Side-chain changes in a minibinder against an IclR-type protein

The target is an HTH iclR-type domain-containing protein from Microbacteriaceae.

Target sequence: MTHESHFVDADSWVAAVDHVVGHPAARPILDETGMEPGTLLAVARVEAVRADAGGIALLSHEQLAECTGLPRATVLRARLALIELGLEHLATAPGAPGTIRRLLCLHCATA

Starting binder sequence: MTKEELRAYLTPEAVNGVEMAIEIGDEDLAQRIFIRRFRDRNPEFRAYAEREAKKLGVSPLEFLKRAHQVNLEIIRA

Predicted structure:
């Protein structure tokens, strides 16, 4: 069983992302991915708006690039940063082995 | 190093960040993510790597770099 993240709503999750990226512990990950906090937040907002009630957002990198107006490579780096910060996880969809689903995670904000 | 034991740790969830870094074309980032995921954030794999490195007479870091290369071979096959 995967550990369930506590996803309340889009606004709460985005606030958690904002809090995490401002914390000194996030700096090494932001630096290595080449991410600016504002750019990361722009991607996070699109994911949060598109997430279902369980915190699952099914967006391609192309859709994220289109919605944010950012280059595809920048969107890839943003998603990578969110995953490494523990704010986003991949999950297998129930009943569909091998299907990867994005799971928005609030663990870093409360842990 | 036994590939069967290593493959148990190379689940799609565990390696997705490495795959994304390769897609970006940043191999140094890919290696850094692999080491963070499997040394810093996976105590079971870290313990396994320390045991296997000792058997092989290499540092745990060298073992992790070799494991990363095995993962790259799987991704690129």

Every structure and outcome here reflects how a computer model sees the interface, and none was measured in a laboratory.

The starting binder is the first reference, and a mutant replaces the reference only by scoring above it. The first change is R37->I, in the binder's third helix, where the arginine forms a salt bridge with target E84. Predicted affinity falls sharply. The mutant cannot be placed reliably on the target, which suggests that the starting interface depends on this charge pair.

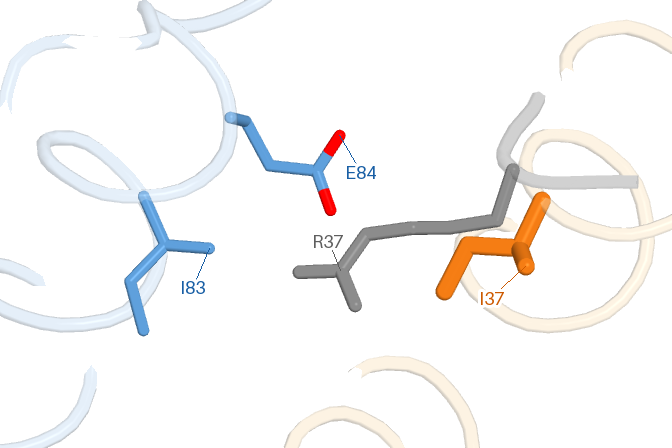
R37->I with target I83 and E84, showing the old side chain in gray, the new one in orange and target residues in blue. In every panel, a dashed line is a polar contact in that particular model; the text counts only contacts that most of the models share.

D26->E lengthens a binder loop residue that forms a salt bridge with target R77. The change is predicted to be harmless but no help, so the reference stays. Glutamate keeps the bridge and also rests against R77, so either acid seems able to reach its partner.

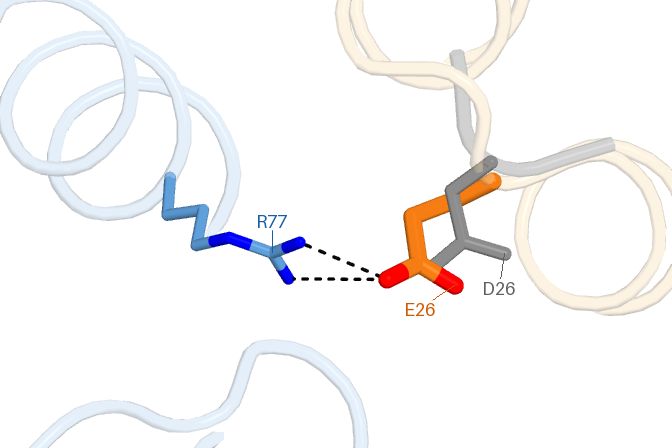
D26->E with target R77.

I33->A trims a side chain in the third helix that lies against target L80 and E84. The mutant scores below the reference. Its binding mode is uncertain, but alanine is probably too small to cover that patch of the target helix.

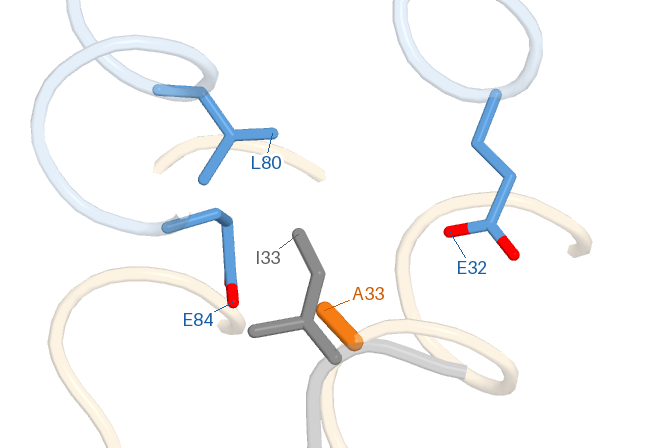
I33->A with target E32, L80 and E84.

R37->K offers target E84 a different positive partner for its salt bridge. Predicted affinity decreases. Lysine still makes the bridge, so charge alone seems insufficient in this background, where arginine's broader head may offer better hydrogen bonding.

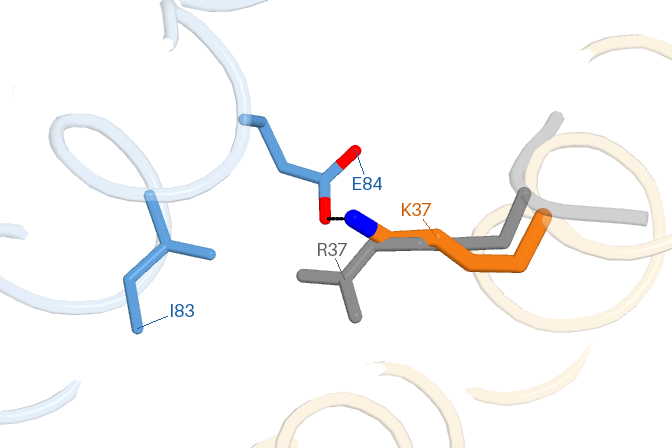
R37->K with target I83 and E84.

I33->K puts a long, charged side chain where isoleucine meets target L80 and E84. This mutant is expected to be a much weaker binder. No dependable complex emerges. Lysine could in principle pair with E84, but the cost of burying its charge beside a leucine may outweigh that.

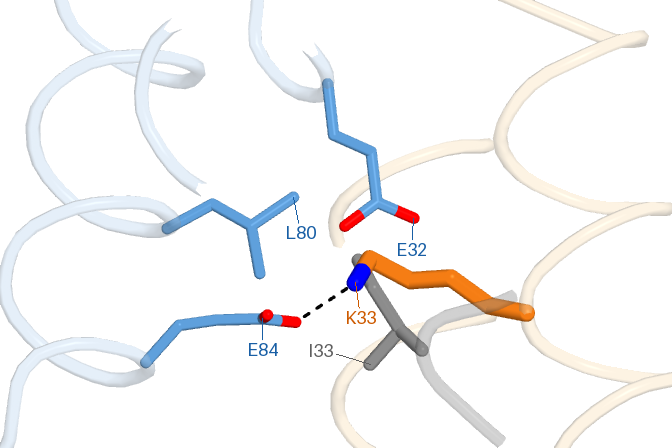
I33->K with target E32, L80 and E84.

A21->W enlarges a residue in the binder's second helix that only grazes target L80. Predicted affinity falls steeply. The model cannot settle on an arrangement, plausibly because the indole ring has no room where the two proteins meet.

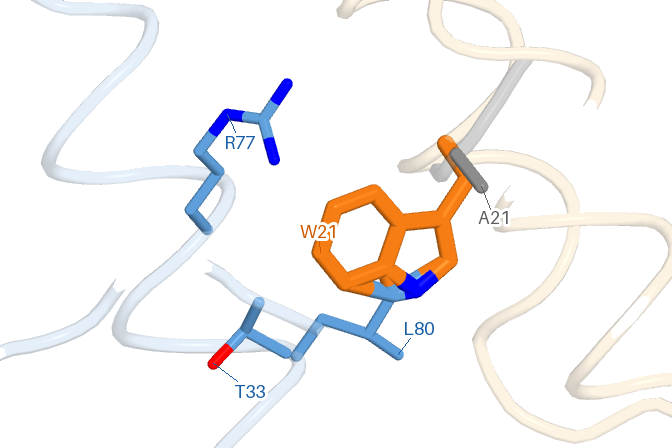
A21->W with target T33, R77 and L80.

I33->H replaces the isoleucine against target L80 and E84 with a polar ring. Predicted affinity rises, and this mutant becomes the reference. Histidine keeps both contacts and adds a hydrogen bond to E84. Elsewhere, binder P12 now meets target L90, while binder E13 touches target I83 and hydrogen bonds to the L90 backbone. Histidine likely suits this partly greasy, partly acidic patch because it supplies bulk and a hydrogen bond donor without having to carry a charge.

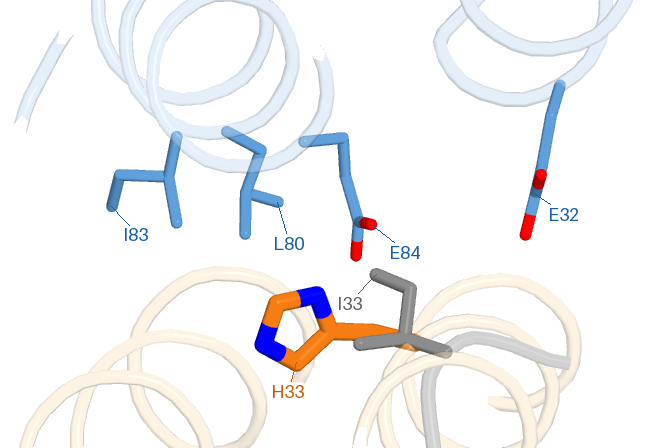
I33->H with target E32, L80, I83 and E84.

R36->M removes the charge from a binder residue that forms salt bridges with target E32 and E84 and lies along the latter. The change is predicted to be very harmful. The binder's placement becomes unclear, probably because methionine, although long and flexible, can pair with neither acid.

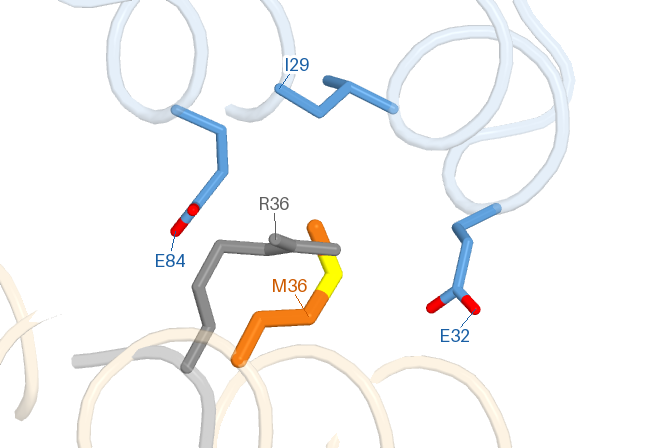
R36->M with target I29, E32 and E84.

R41->H shortens a residue in the third helix that holds target E84 by a salt bridge and a hydrogen bond to its backbone. The mutant scores above the reference and takes its place. Histidine loses both interactions and only brushes target T110, so the contacts do not explain the gain.

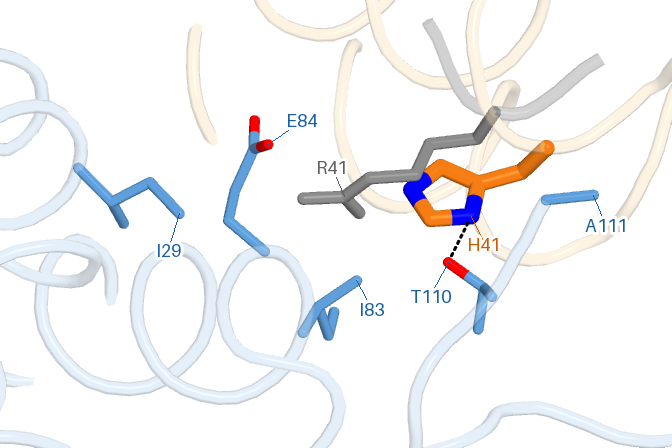
R41->H with target I29, I83, E84, T110 and A111.

M20->H alters a residue in the second helix that nestles among target H61, L76, R79 and L80. Predicted affinity decreases greatly. There is no trustworthy structure to inspect, but a rigid polar ring is likely a poor substitute for a flexible, nonpolar chain beside two leucines.

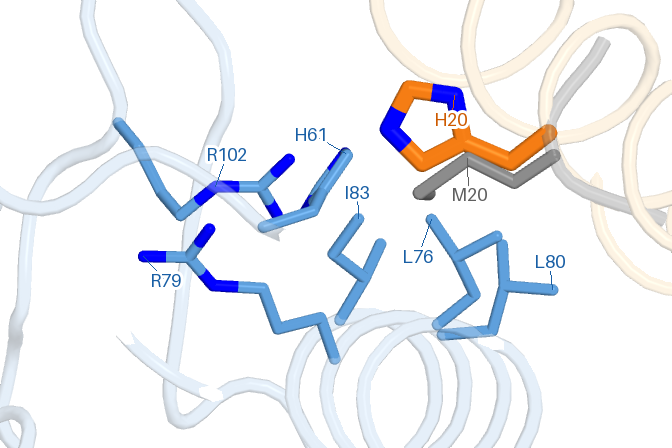
M20->H with target H61, L76, R79, L80, I83 and R102.

R37->I is now made in a reference carrying H33 and H41, where the arginine has only a glancing contact with target I83. Predicted affinity increases, and the change is kept. Isoleucine lightly touches target I83 and E84, binder R36 gains contact with target I29, and binder H41 hydrogen bonds to the E84 backbone. The same change was predicted to be very harmful in the starting binder. The likely difference is that R37 no longer has a salt bridge to lose, so a rejected change can deserve another test once its neighbors differ.

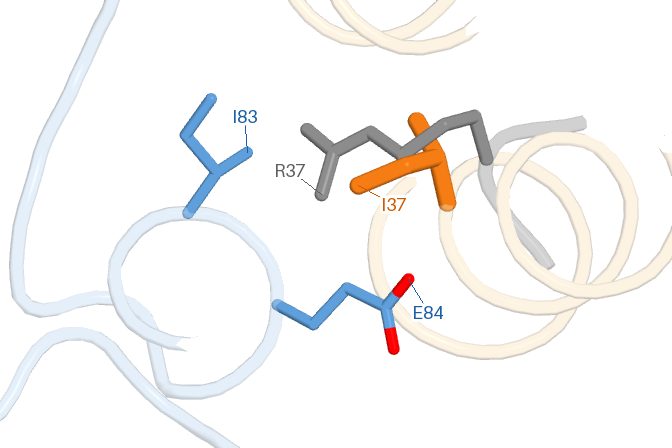
R37->I with target I83 and E84.

F38->M changes a residue in the third helix that has no consistent contact with the target. It is predicted to be helpful and joins the reference. Methionine makes no lasting contact either, although binder I37 settles against target E84 and binder P12 loses touch with target I100. The effect may be indirect, through a small adjustment in how the helix sits.

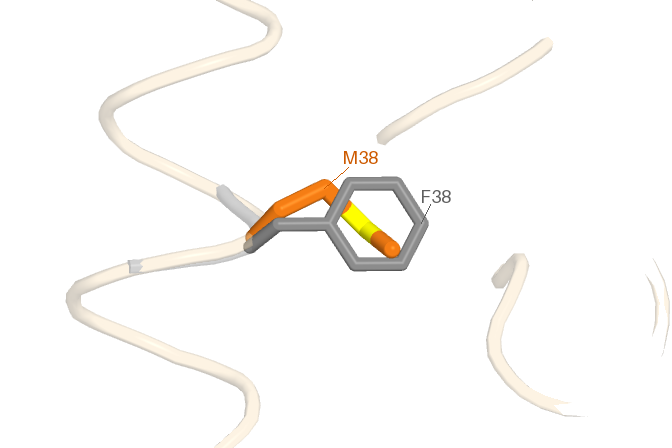
F38->M, with no target residue near enough to be drawn.

E23->Q neutralizes a residue in the second helix that forms a salt bridge with target R72 and leans on target L76. Predicted affinity is essentially unchanged, and the reference keeps E23. Glutamine hydrogen bonds to R72, suggesting that a neutral polar partner is enough there.

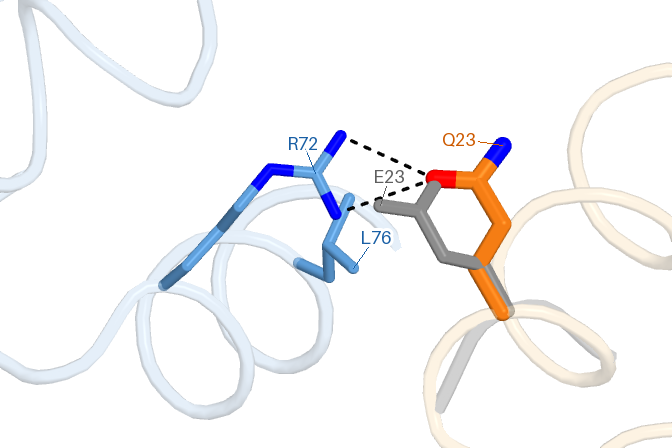
E23->Q with target R72 and L76.

H33->N puts a small amide in place of the ring that covers target L80 and E84 and hydrogen bonds to the latter. The mutant scores far below the reference. It has no well-defined position on the target. Asparagine can also donate a hydrogen bond, but probably lacks the reach and packing surface of histidine.

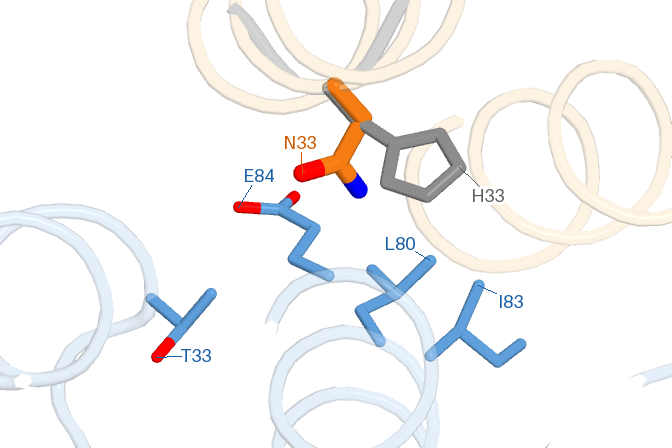
H33->N with target T33, L80, I83 and E84, with the mutant overlaid on the reference's pose.

E13->L makes a residue in the second helix nonpolar, where glutamate touches target I83 and L90 and hydrogen bonds to the L90 backbone. A much weaker binder is expected. Leucine contacts target I83, H89 and L90 but cannot make the hydrogen bond. Binder P12 also comes away from L90, and binder H41 no longer rests on target E84. The polar link to this target strand may help align the wider interface.

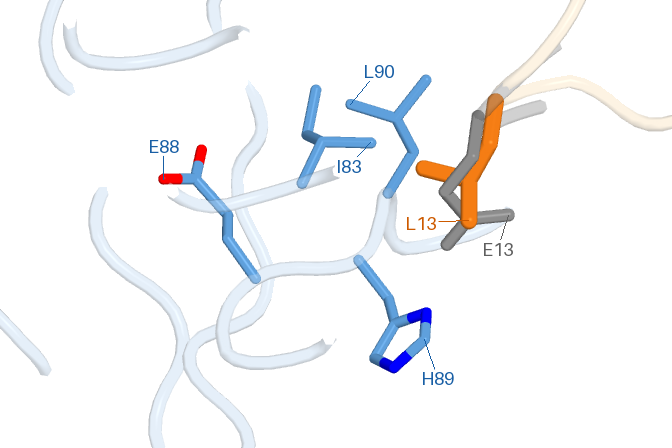
E13->L with target I83, E88, H89 and L90.

A21->M places a long, flexible side chain where alanine just reaches target L80. Predicted affinity falls a long way. The modelled complex is unreliable, and as with tryptophan, crowding is the likely cause.

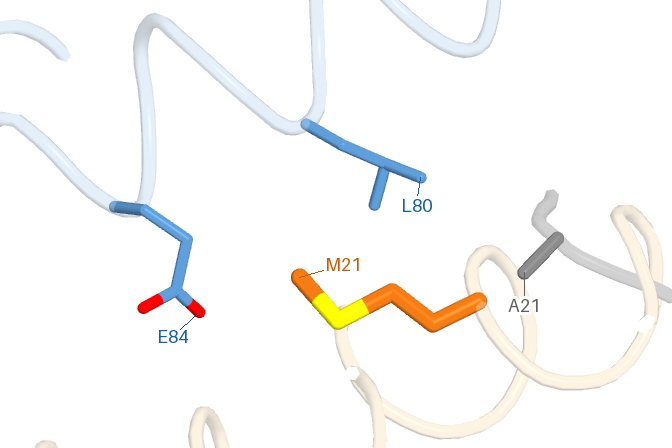
A21->M with target L80 and E84.

A21->Q tries a polar side chain at the same light contact with target L80. This is predicted to be strongly harmful, and again no clear binding mode appears. Aromatic, nonpolar and polar replacements all fare alike, which points to size as the problem.

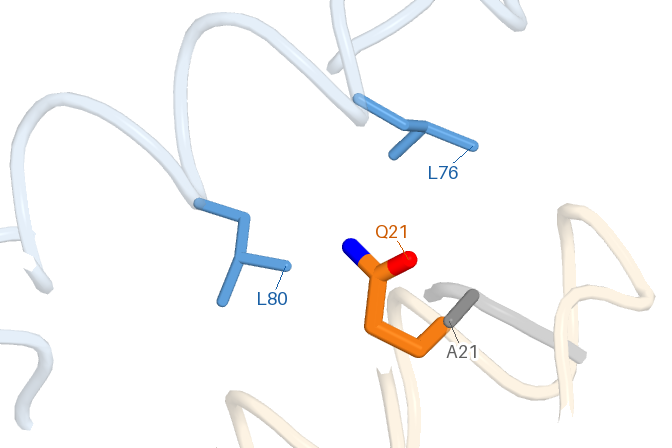
A21->Q with target L76 and L80.

R36->V substitutes a short, branched residue for the arginine that lies against target I29 and E84 and forms salt bridges with target E32 and E84. Predicted affinity decreases sharply. Valine touches target L80 and E84, and the binder shifts. Its E13, M20 and I24 pick up target R102, E62 and R72 respectively, while P12 leaves target L90 and E13 loses both target I83 and its backbone hydrogen bond. Together with the methionine result, this suggests that the two salt bridges hold the binder in register.

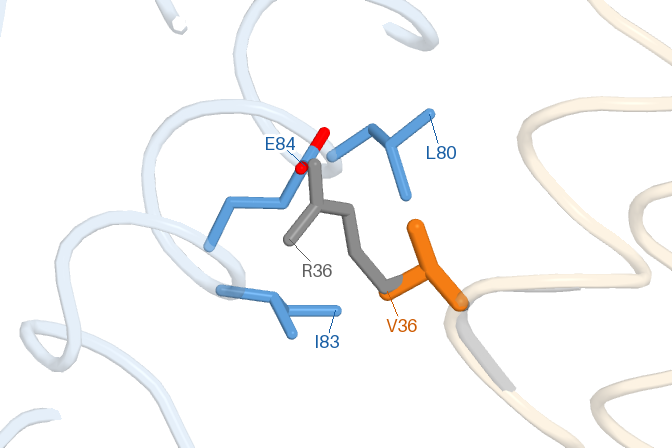
R36->V with target L80, I83 and E84, with the reference binder overlaid on the mutant's pose.

R32->P changes a residue in the binder's third helix that rests against target E32 and hydrogen bonds to its backbone. The mutant scores far lower than the reference. Its fit to the target is left unresolved. Proline cannot make that hydrogen bond and probably also distorts the helix, and this mutant does not separate the two effects.

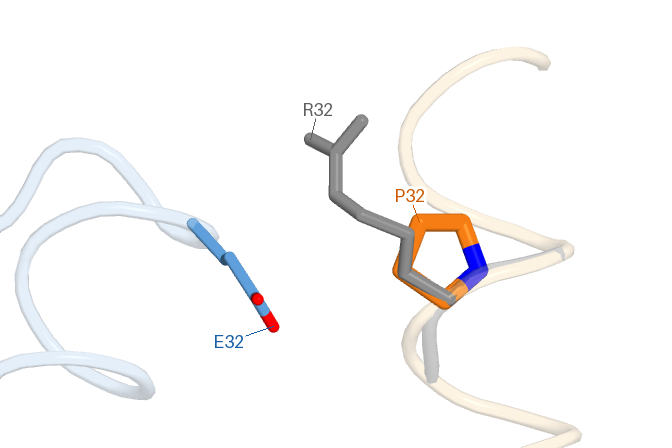
R32->P with target E32, with the mutant overlaid on the reference's pose.

The best design overall carries I33->H, R41->H, R37->I and F38->M. Its predicted affinity is far above that of the starting binder, and its interface is modelled with confidence.

Final binder sequence: MTKEELRAYLTPEAVNGVEMAIEIGDEDLAQRHFIRIMRDHNPEFRAYAEREAKKLGVSPLEFLKRAHQVNLEIIRA

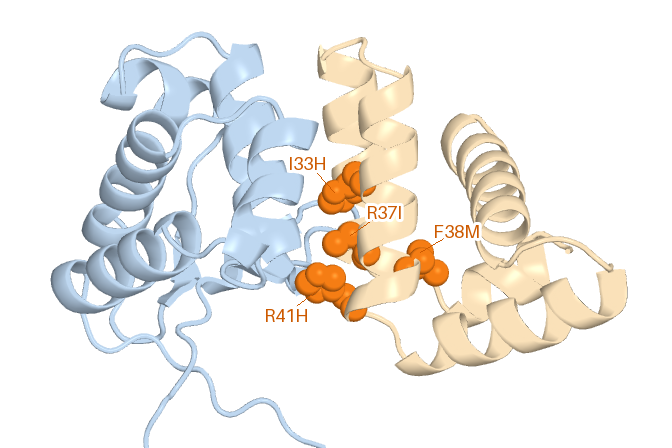
The final complex, with the target in pale blue, the binder in pale orange and the side chains that differ from the start as orange spheres.

The predictions favor a binder that covers target L76 and L80 with nonpolar side chains and meets the surrounding charges with polar ones. Binder M20, I24 and L29 supply that cover, with a small alanine beside them at position 21. Around target E84, the favored binder residues are histidine at 33, for both packing and a hydrogen bond, and arginine at 36, which also pairs with target E32. Histidine at 41, isoleucine at 37 and methionine at 38 each add predicted affinity in that order, though isoleucine is favored only in the background with both histidines.

Toward the edges, the predictions favor binder E13 for its hydrogen bond to the target strand at L90. There is more freedom opposite the target's arginines, where binder position 23 accepts glutamate or glutamine and position 26 accepts either acid. On the binder, they argue against bulk at 21, histidine at 20, leucine at 13, a small residue or lysine at 33, loss of the positive charge at 36, and proline at 32.